Target, a Bacillota iron-sulfur cluster repair di-iron protein: MKDKQVDWREAPYGEFIDYIVNTHHAYTNQALSELSQLVTTILRVHGSSHPELSKLHRLFHSLKLELEQHFITEEEVVYPLIKQYEKDGSRETLAKAVEVFDQLESEHEGAGDILKEMREITSEYTLPSDACSTFDRTYALLQELETDLFQHIHLENTILHPRLRAELSKGS

Starting design, a 67-residue minibinder: QMNYLPDLSYVEYMDVRRRFMRRLRRRREREEGIGPDARVTMSLDDAEEFYRELMRYYRERERRRRR

In silico complex, binder last:
Amino acid sequence: MKDKQVDWREAPYGEFIDYIVNTHHAYTNQALSELSQLVTTILRVHGSSHPELSKLHRLFHSLKLELEQHFITEEEVVYPLIKQYEKDGSRETLAKAVEVFDQLESEHEGAGDILKEMREITSEYTLPSDACSTFDRTYALLQELETDLFQHIHLENTILHPRLRAELSKGS
Amino acid sequence: QMNYLPDLSYVEYMDVRRRFMRRLRRRREREEGIGPDARVTMSLDDAEEFYRELMRYYRERERRRRR
Repeated sequence: MKDKQVDWREAPYGEFIDYIVNTHHAYTNQALSELSQLVTTILRVHGSSHPELSKLHRLFHSLKLELEQHFITEEEVVYPLIKQYEKDGSRETLAKAVEVFDQLESEHEGAGDILKEMREITSEYTLPSDACSTFDRTYALLQELETDLFQHIHLENTILHPRLRAELSKGS
Repeated sequence: QMNYLPDLSYVEYMDVRRRFMRRLRRRREREEGIGPDARVTMSLDDAEEFYRELMRYYRERERRRRR
């Protein structure tokens, strides 16, 4: 059986954050590492026949850099502040975390824009007739990453951040 | 349950979100007097309303596909 259904609107923040890190950040970091090699390989092997692959390679590596920087900010700055708030109730600590949320949400939109452009240049990840297994794997994994990332952003933008904004408002 | 997005494309999700955020901004301009360029963020109640709208969109799309 899968994990029990947890209602993230009610669960402890530390548990919620650990879920995001161990599920979505962990998956994304692993997928980004593999995809970096895959998009480079298909550009090298198929690039002369498929001019869009050069732009795909650039877009992907822009996305990778943005997501890696984004996760560092969350894991090393924002999430530790949230966990500290959960332990000691410090309103100053909560306010410091909440101050970053607008920037984090803007970065989510930027990542989404890159994913949209990647879909456009690949014709919605339509495999060419001469695609090898590496090409197939690359497009499949890019689509898996996109699906996971939107779920990930939803948890943060629509549940975690609004919950914590509400905590800050109550304390005033 | 609000934890998980339904199966939507990026374009669909962002279209619903953009429309929702535009309505939210207009509501706050009327009720709170914020300026037209003021930053607007969802409260917890707003997030629940957004999710219901997202699910309404998804269910309507699924009905159209069954025709």

The site is mostly helical. The target presents hydrophobic L115, L149, F150 and I153, charged E109, D113 and K116, a stretch from H154 to A166, and a loop around R9. All structures and outcomes here are computed, and none has been checked by experiment.

Each trial mutates the parent, the best binder so far. The first parent is the starting design, which has no reliable predicted placement on the target.

## Trial 1

With M42→I + L44→F + Y51→L, predicted binding is weaker. These mutations exchange hydrophobic side chains in the binder's helix 2 and the loop before it. Neither version docks convincingly, so there are no contacts to explain the loss.

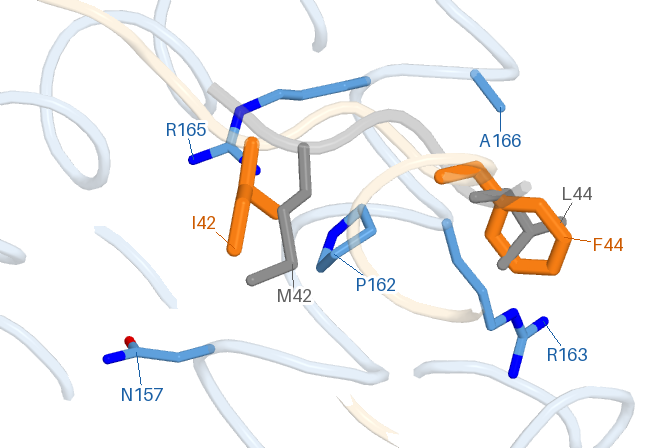
Binder mutations L44→F and M42→I near target P162, R163 and A166, with old side chains gray, new ones orange and target residues blue. Only one of the repeated predictions is pictured each time, with dashes for its possible hydrogen bonds; only those that persist from model to model count as bonds in the text.

## Trial 2

R39→M + A47→E is disfavored by the calculation. The binder loses a positive charge in a loop and gains a negative one on helix 2, and its placement remains uncertain.

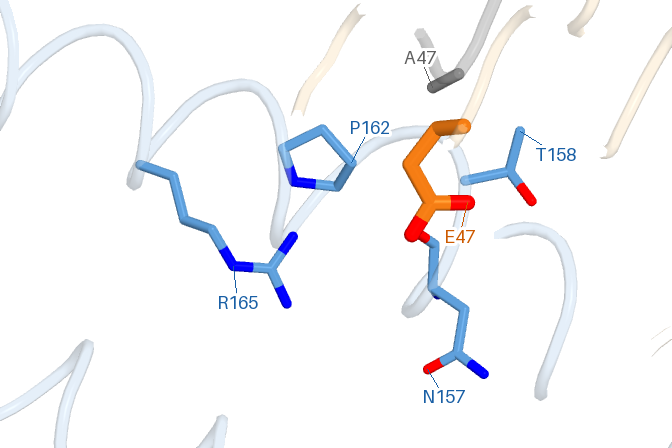
Binder A47→E with target N157, T158, P162 and R165.

## Trial 3

N3→W + Y51→N leaves predicted binding about the same. Adding an aromatic ring to the N-terminal loop while removing one from helix 2 yields no defined interface, and the starting design stays the parent.

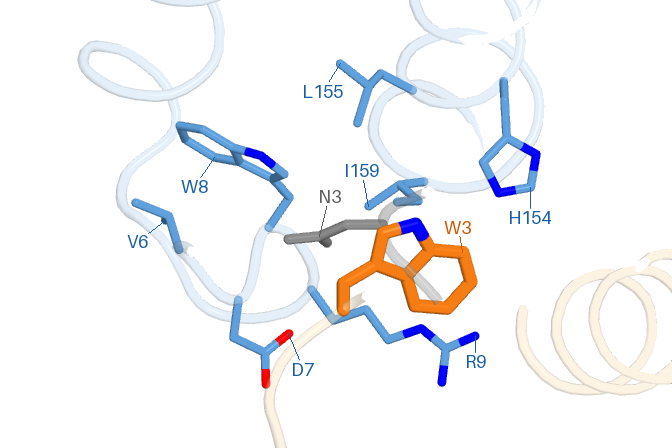
Binder N3→W with target W8, R9, H154 and I159.

## Trial 4

L5→T + L8→M is predicted to strengthen binding greatly. The binder now takes a definite position, with its N-terminal loop on the target: T5 rests against target F150, Q151 and H154, and M8 also meets F150.

Small, polar threonine may suit the glutamine and histidine better than leucine does, while flexible methionine can adapt to an aromatic ring. Their contributions cannot be separated, and both are carried forward.

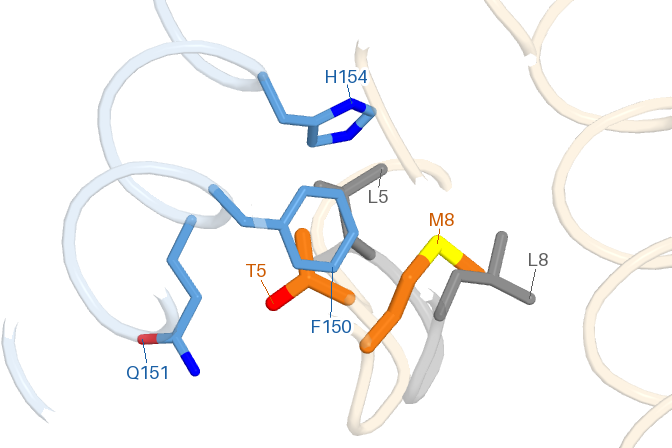
Binder L5→T and L8→M with target F150, Q151 and H154.

## Trial 5

M2→L + T5→Q + T41→Y is far inferior by the score. In the parent, M2 touches target R9 and I159 and hydrogen-bonds to H154 through its backbone, while binder T5 lies on target F150 and binder T41 on target R165. The variant has no dependable pose. Branching at position 2 or extra bulk in place of either threonine could disturb these loop contacts.

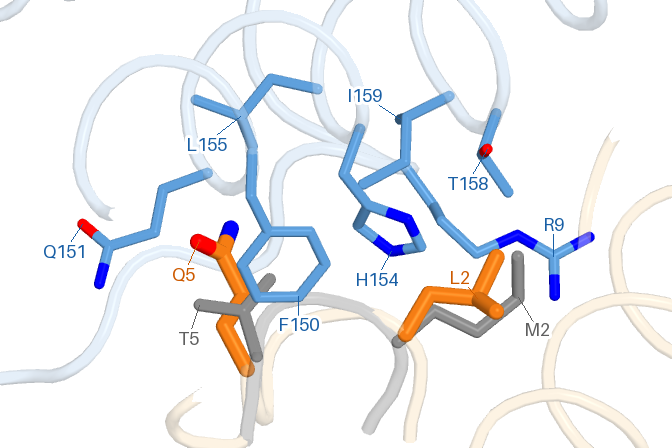
Binder T5→Q and M2→L with target R9, F150, H154 and I159.

## Trial 6

For M2→L + A47→E, predicted binding is much weaker. Docking again becomes uncertain. Binder A47 sits against target T158 and P162, where a long, charged side chain may not fit, although M2→L, shared with trial 5, is also a suspect.

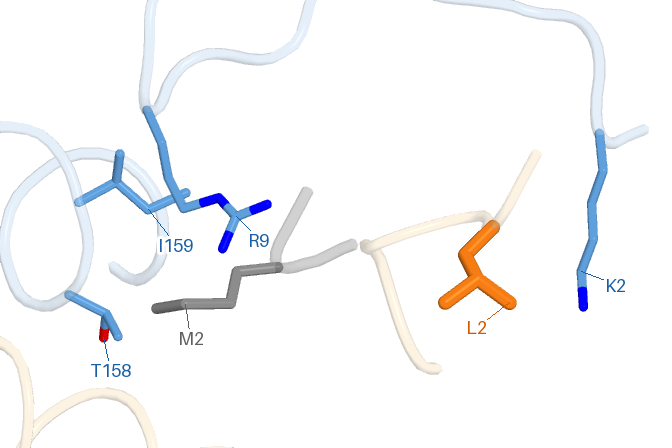
Binder M2→L, overlaid on the parent's pose, with target R9, T158 and I159.

## Trial 7

T5→M + Y10→F + E29→M comes out about level by the score, and the parent is kept. Binder M5 retains the threonine's partners, and position 29 makes no lasting contact. Binder F10 still lies among target G112, L115, E146, L149, F150 and I153, but without the hydrogen bonds Y10 makes to E146 and the H108 backbone. This suggests that the ring matters more than those bonds, unless another mutation compensates.

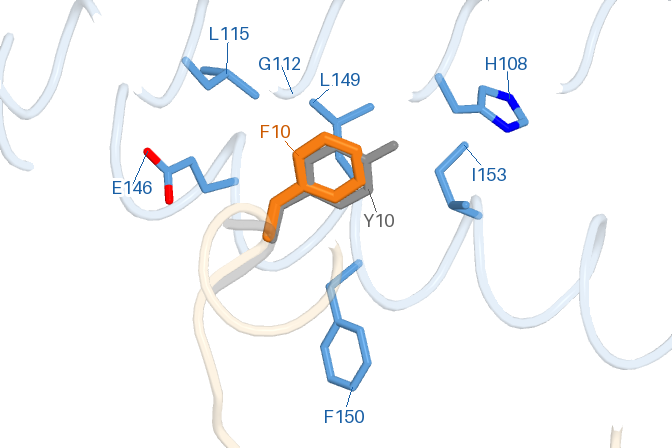
Binder Y10→F with target H108, L115, E146, F150 and I153.

## Trial 8

P6→I + Y10→K + V11→Y is expected to reduce affinity sharply. No clear binding mode survives. Lysine at position 10 would bring a charge into a largely hydrophobic pocket, a plausible cause. The other mutations also alter the interface, since binder P6 touches target F150 and binder V11 meets target L115, K116 and R119.

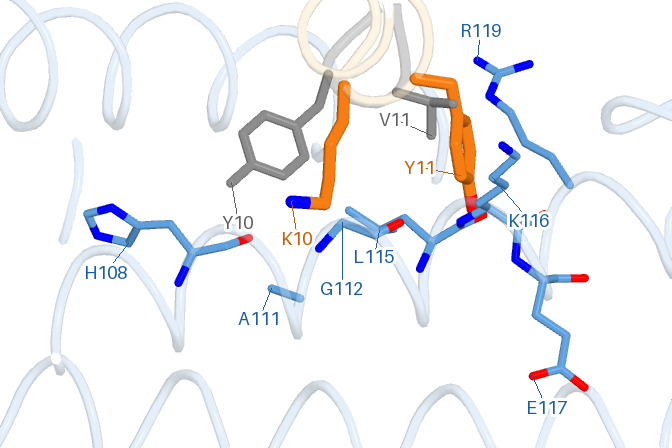
Binder Y10→K and V11→Y, overlaid on the parent's pose, with target H108, L115, K116 and R119.

## Trial 9

The calculation strongly disfavors T5→M + L44→W. Binder L44 lies against target P162, R163 and A166, whereas tryptophan gives up A166 and reaches R9 and I159. Elsewhere, binder N3 loses target W8, and the Y10 backbone loses its bond to target E146. Because T5→M appears tolerated in trial 7, the bulky indole is the likelier cause.

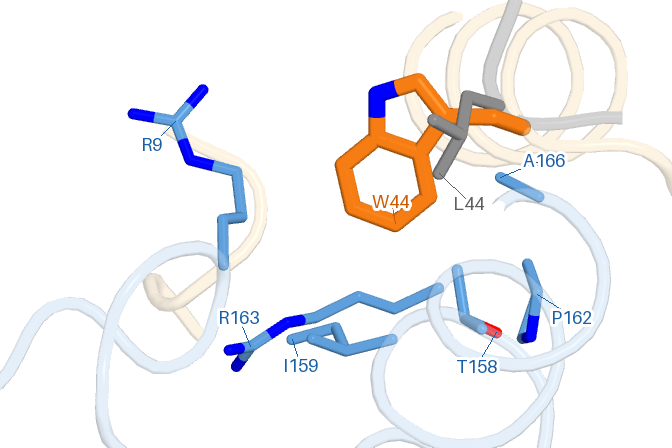
Binder L44→W with target R9, I159, P162, R163 and A166.

## Trial 10

Q1→E + Y13→F is predicted to weaken binding greatly. Position 1 loses a glancing contact with target R9, while binder F13 keeps the tyrosine's partners, target F150, I153 and H154. The Y10 backbone bond to target E146 disappears, but it also does so in trial 7, so the contacts explain little of this loss.

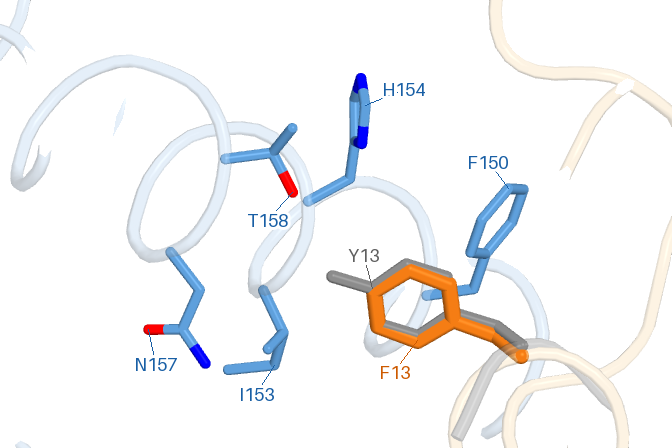
Binder Y13→F with target F150, I153 and H154.

## Trial 11

Y4→R + Y13→H + A47→K proves far inferior by the score. The variant cannot be placed reliably. Binder Y4 only grazes target H154, so likelier causes are the smaller, more polar histidine against target F150 and I153, or lysine crowding target T158 and P162.

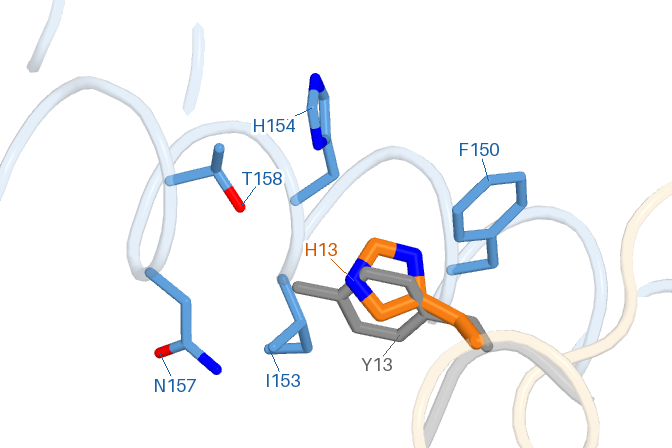
Binder Y13→H, overlaid on the parent's pose, with target F150, I153 and H154.

## Trial 12

After D15→F + A47→Q, predicted binding is much weaker. The pose becomes uncertain. One mutation removes the binder's salt bridge to target K116, and the other enlarges the side chain facing target T158 and P162. Glutamine is neutral, so any problem at position 47 may be one of size.

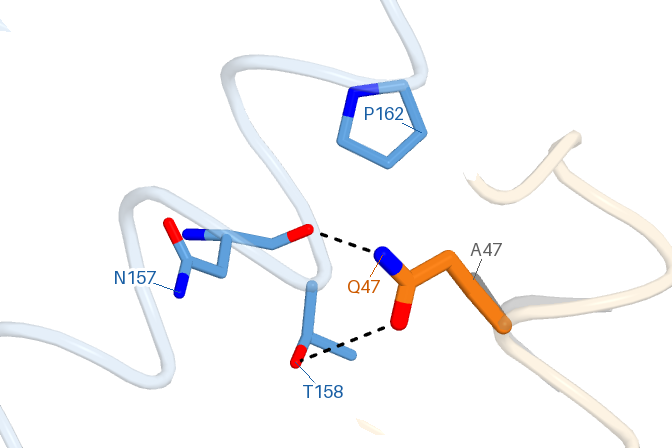
Binder A47→Q with target N157, T158 and P162.

## Trial 13

M42→Y + A47→K is heavily disfavored by the calculation. Both positions adjoin target P162, which binder M42 only brushes. Two larger side chains there may keep helix 2 from seating, consistent with the lack of a settled pose.

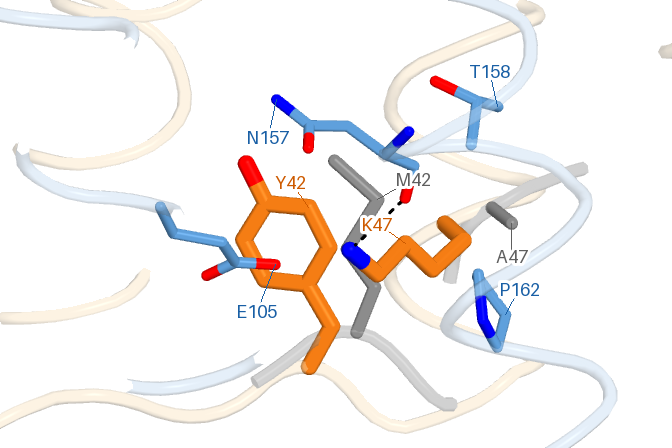
Binder A47→K and M42→Y with target E105, N157, T158 and P162.

## Trial 14

M42→W + S43→N + F50→Y is expected to reduce affinity substantially. In the parent, M42 and S43 skim target P162, and binder F50 leans on target T158. All three side chains grow and the docking becomes unreliable, which may again reflect crowding along this stretch.

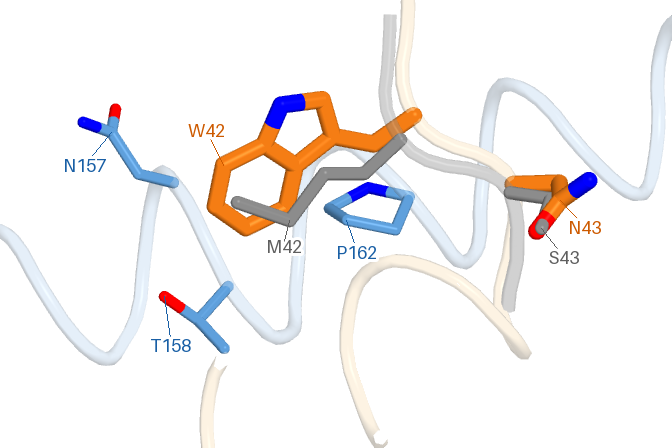
Binder M42→W and S43→N with target N157, T158 and P162.

## Trial 15

D15→A + L44→E is expected to enhance affinity substantially, and the variant becomes the parent. Binder A15 gives up the salt bridge to target K116, so that pairing appears dispensable. Binder E44 keeps the leucine's contacts with target P162, R163 and A166. A negative charge beside R163 could help, though no salt bridge is seen and neither mutation is tested alone.

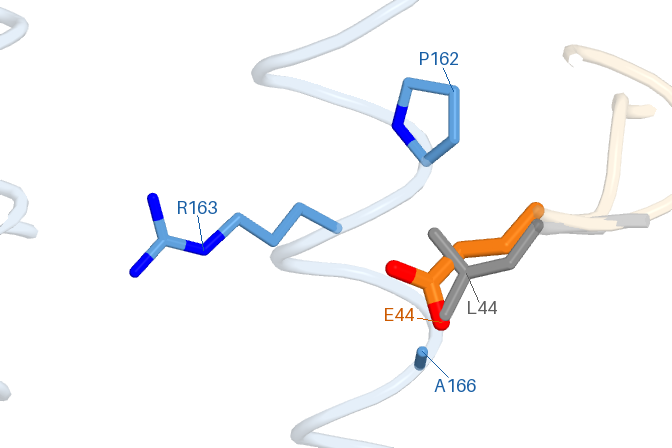
Binder L44→E with target P162, R163 and A166.

## Trial 16

Y10→L + R39→P gives weaker predicted binding. Leucine still meets target L149, F150 and I153, but loses G112, L115 and the hydrogen bond to H108, apparently filling only part of the pocket. Proline removes the binder's salt bridge to target D102. A new hydrogen bond from binder S9 to target E146 does not make up the difference.

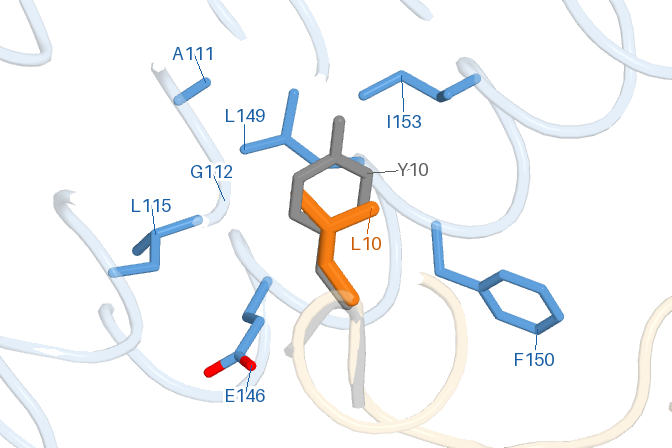
Binder Y10→L with target G112, L115, L149, F150 and I153.

## Trial 17

S9→E + R18→Y + A47→Q is predicted to weaken binding severely. The binder has no trustworthy pose, and each mutation could contribute. E9 brings an acid near target E146, Y18 cannot form the arginine's salt bridges to target E109 and D113, and Q47 again replaces the compact alanine.

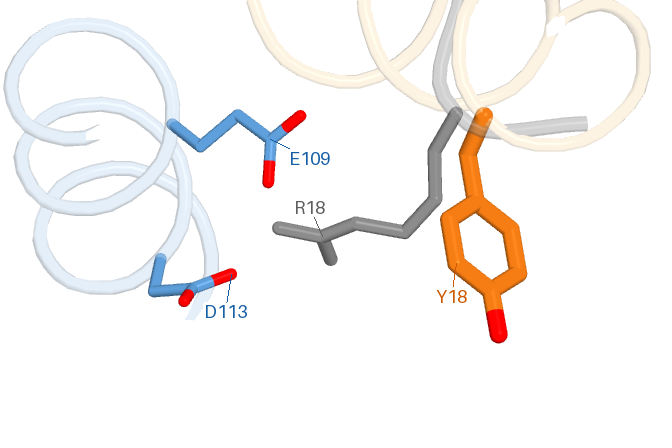
Binder R18→Y, overlaid on the parent's pose, with target E109 and D113.

## Trial 18

Q1→N + Y4→E + R17→Y is superior by the score, and all three mutations pass into the parent. Binder Y17 trades salt bridges with target E105 and E109 for packing against E109, while positions 1 and 4 lose marginal contacts. Binder N3 gains a hydrogen bond to target D7 and binder M14 reaches target H108, though binder Y13 leaves target H154. The benefit may partly come from this resettling.

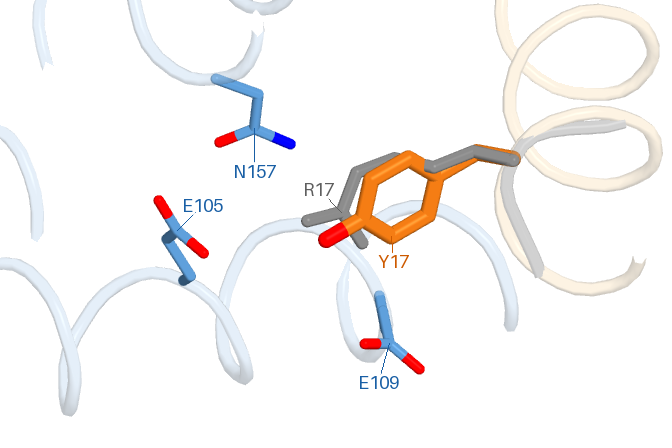
Binder R17→Y with target E105, E109 and N157.

## Trial 19

With Y10→E + R39→K + L54→E, predicted binding is far weaker. Binder E10 stays in the pocket but loses target G112 and the bond to H108. Position 54 exchanges packing on target F150 for a hydrogen bond to H154, and binder K39 hardly reaches target D102. Placing carboxylates around the hydrophobic patch is probably costly, since they must shed water.

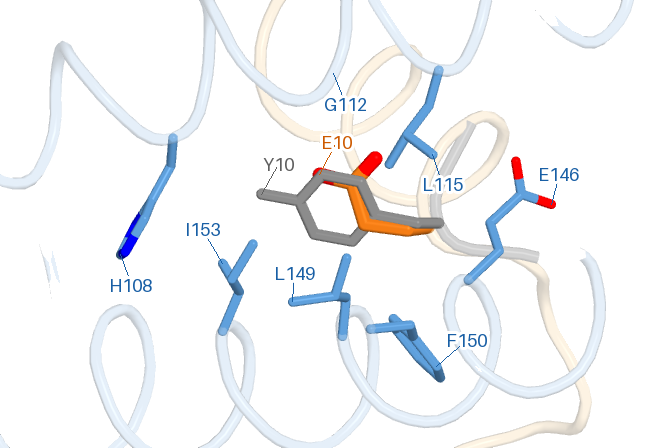
Binder Y10→E with target H108, L115, E146, F150 and I153.

## The resulting design

The best design comes from trial 18 and is far superior to the start by the score. It carries Q1→N + Y4→E + L5→T + L8→M + D15→A + R17→Y + L44→E.

Final sequence: NMNETPDMSYVEYMAVYRRFMRRLRRRREREEGIGPDARVTMSEDDAEEFYRELMRYYRERERRRRR

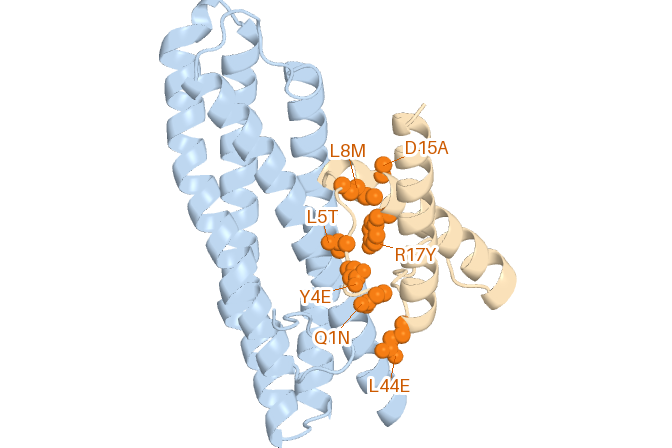
The final complex, with the target pale blue, the binder pale orange and side chains that differ from the start as orange spheres.

## What the target wants

The predictions favor covering target F150 and its neighbors with uncharged side chains. Binder position 10 suits an aromatic ring, with tyrosine and phenylalanine faring similarly, while variants carrying leucine, lysine or glutamate fall behind. Binder T5, P6, M8, Y13 and L54 complete the cover. Methionine at 2 and tyrosine at 13 look worth keeping.

Along target T158 to A166, the predictions favor alanine at binder position 47 and accept glutamate at 44. Every variant with a larger residue at 47, or an aromatic at 42 or 44, is disfavored, although each also carries other mutations.

At the charged edge, the favored design keeps binder R18 paired with target E109 and D113 and lays binder Y17 against E109, while doing without salt bridges from positions 15 and 17. The main things to avoid appear to be charge in the hydrophobic pocket and extra bulk against target P162.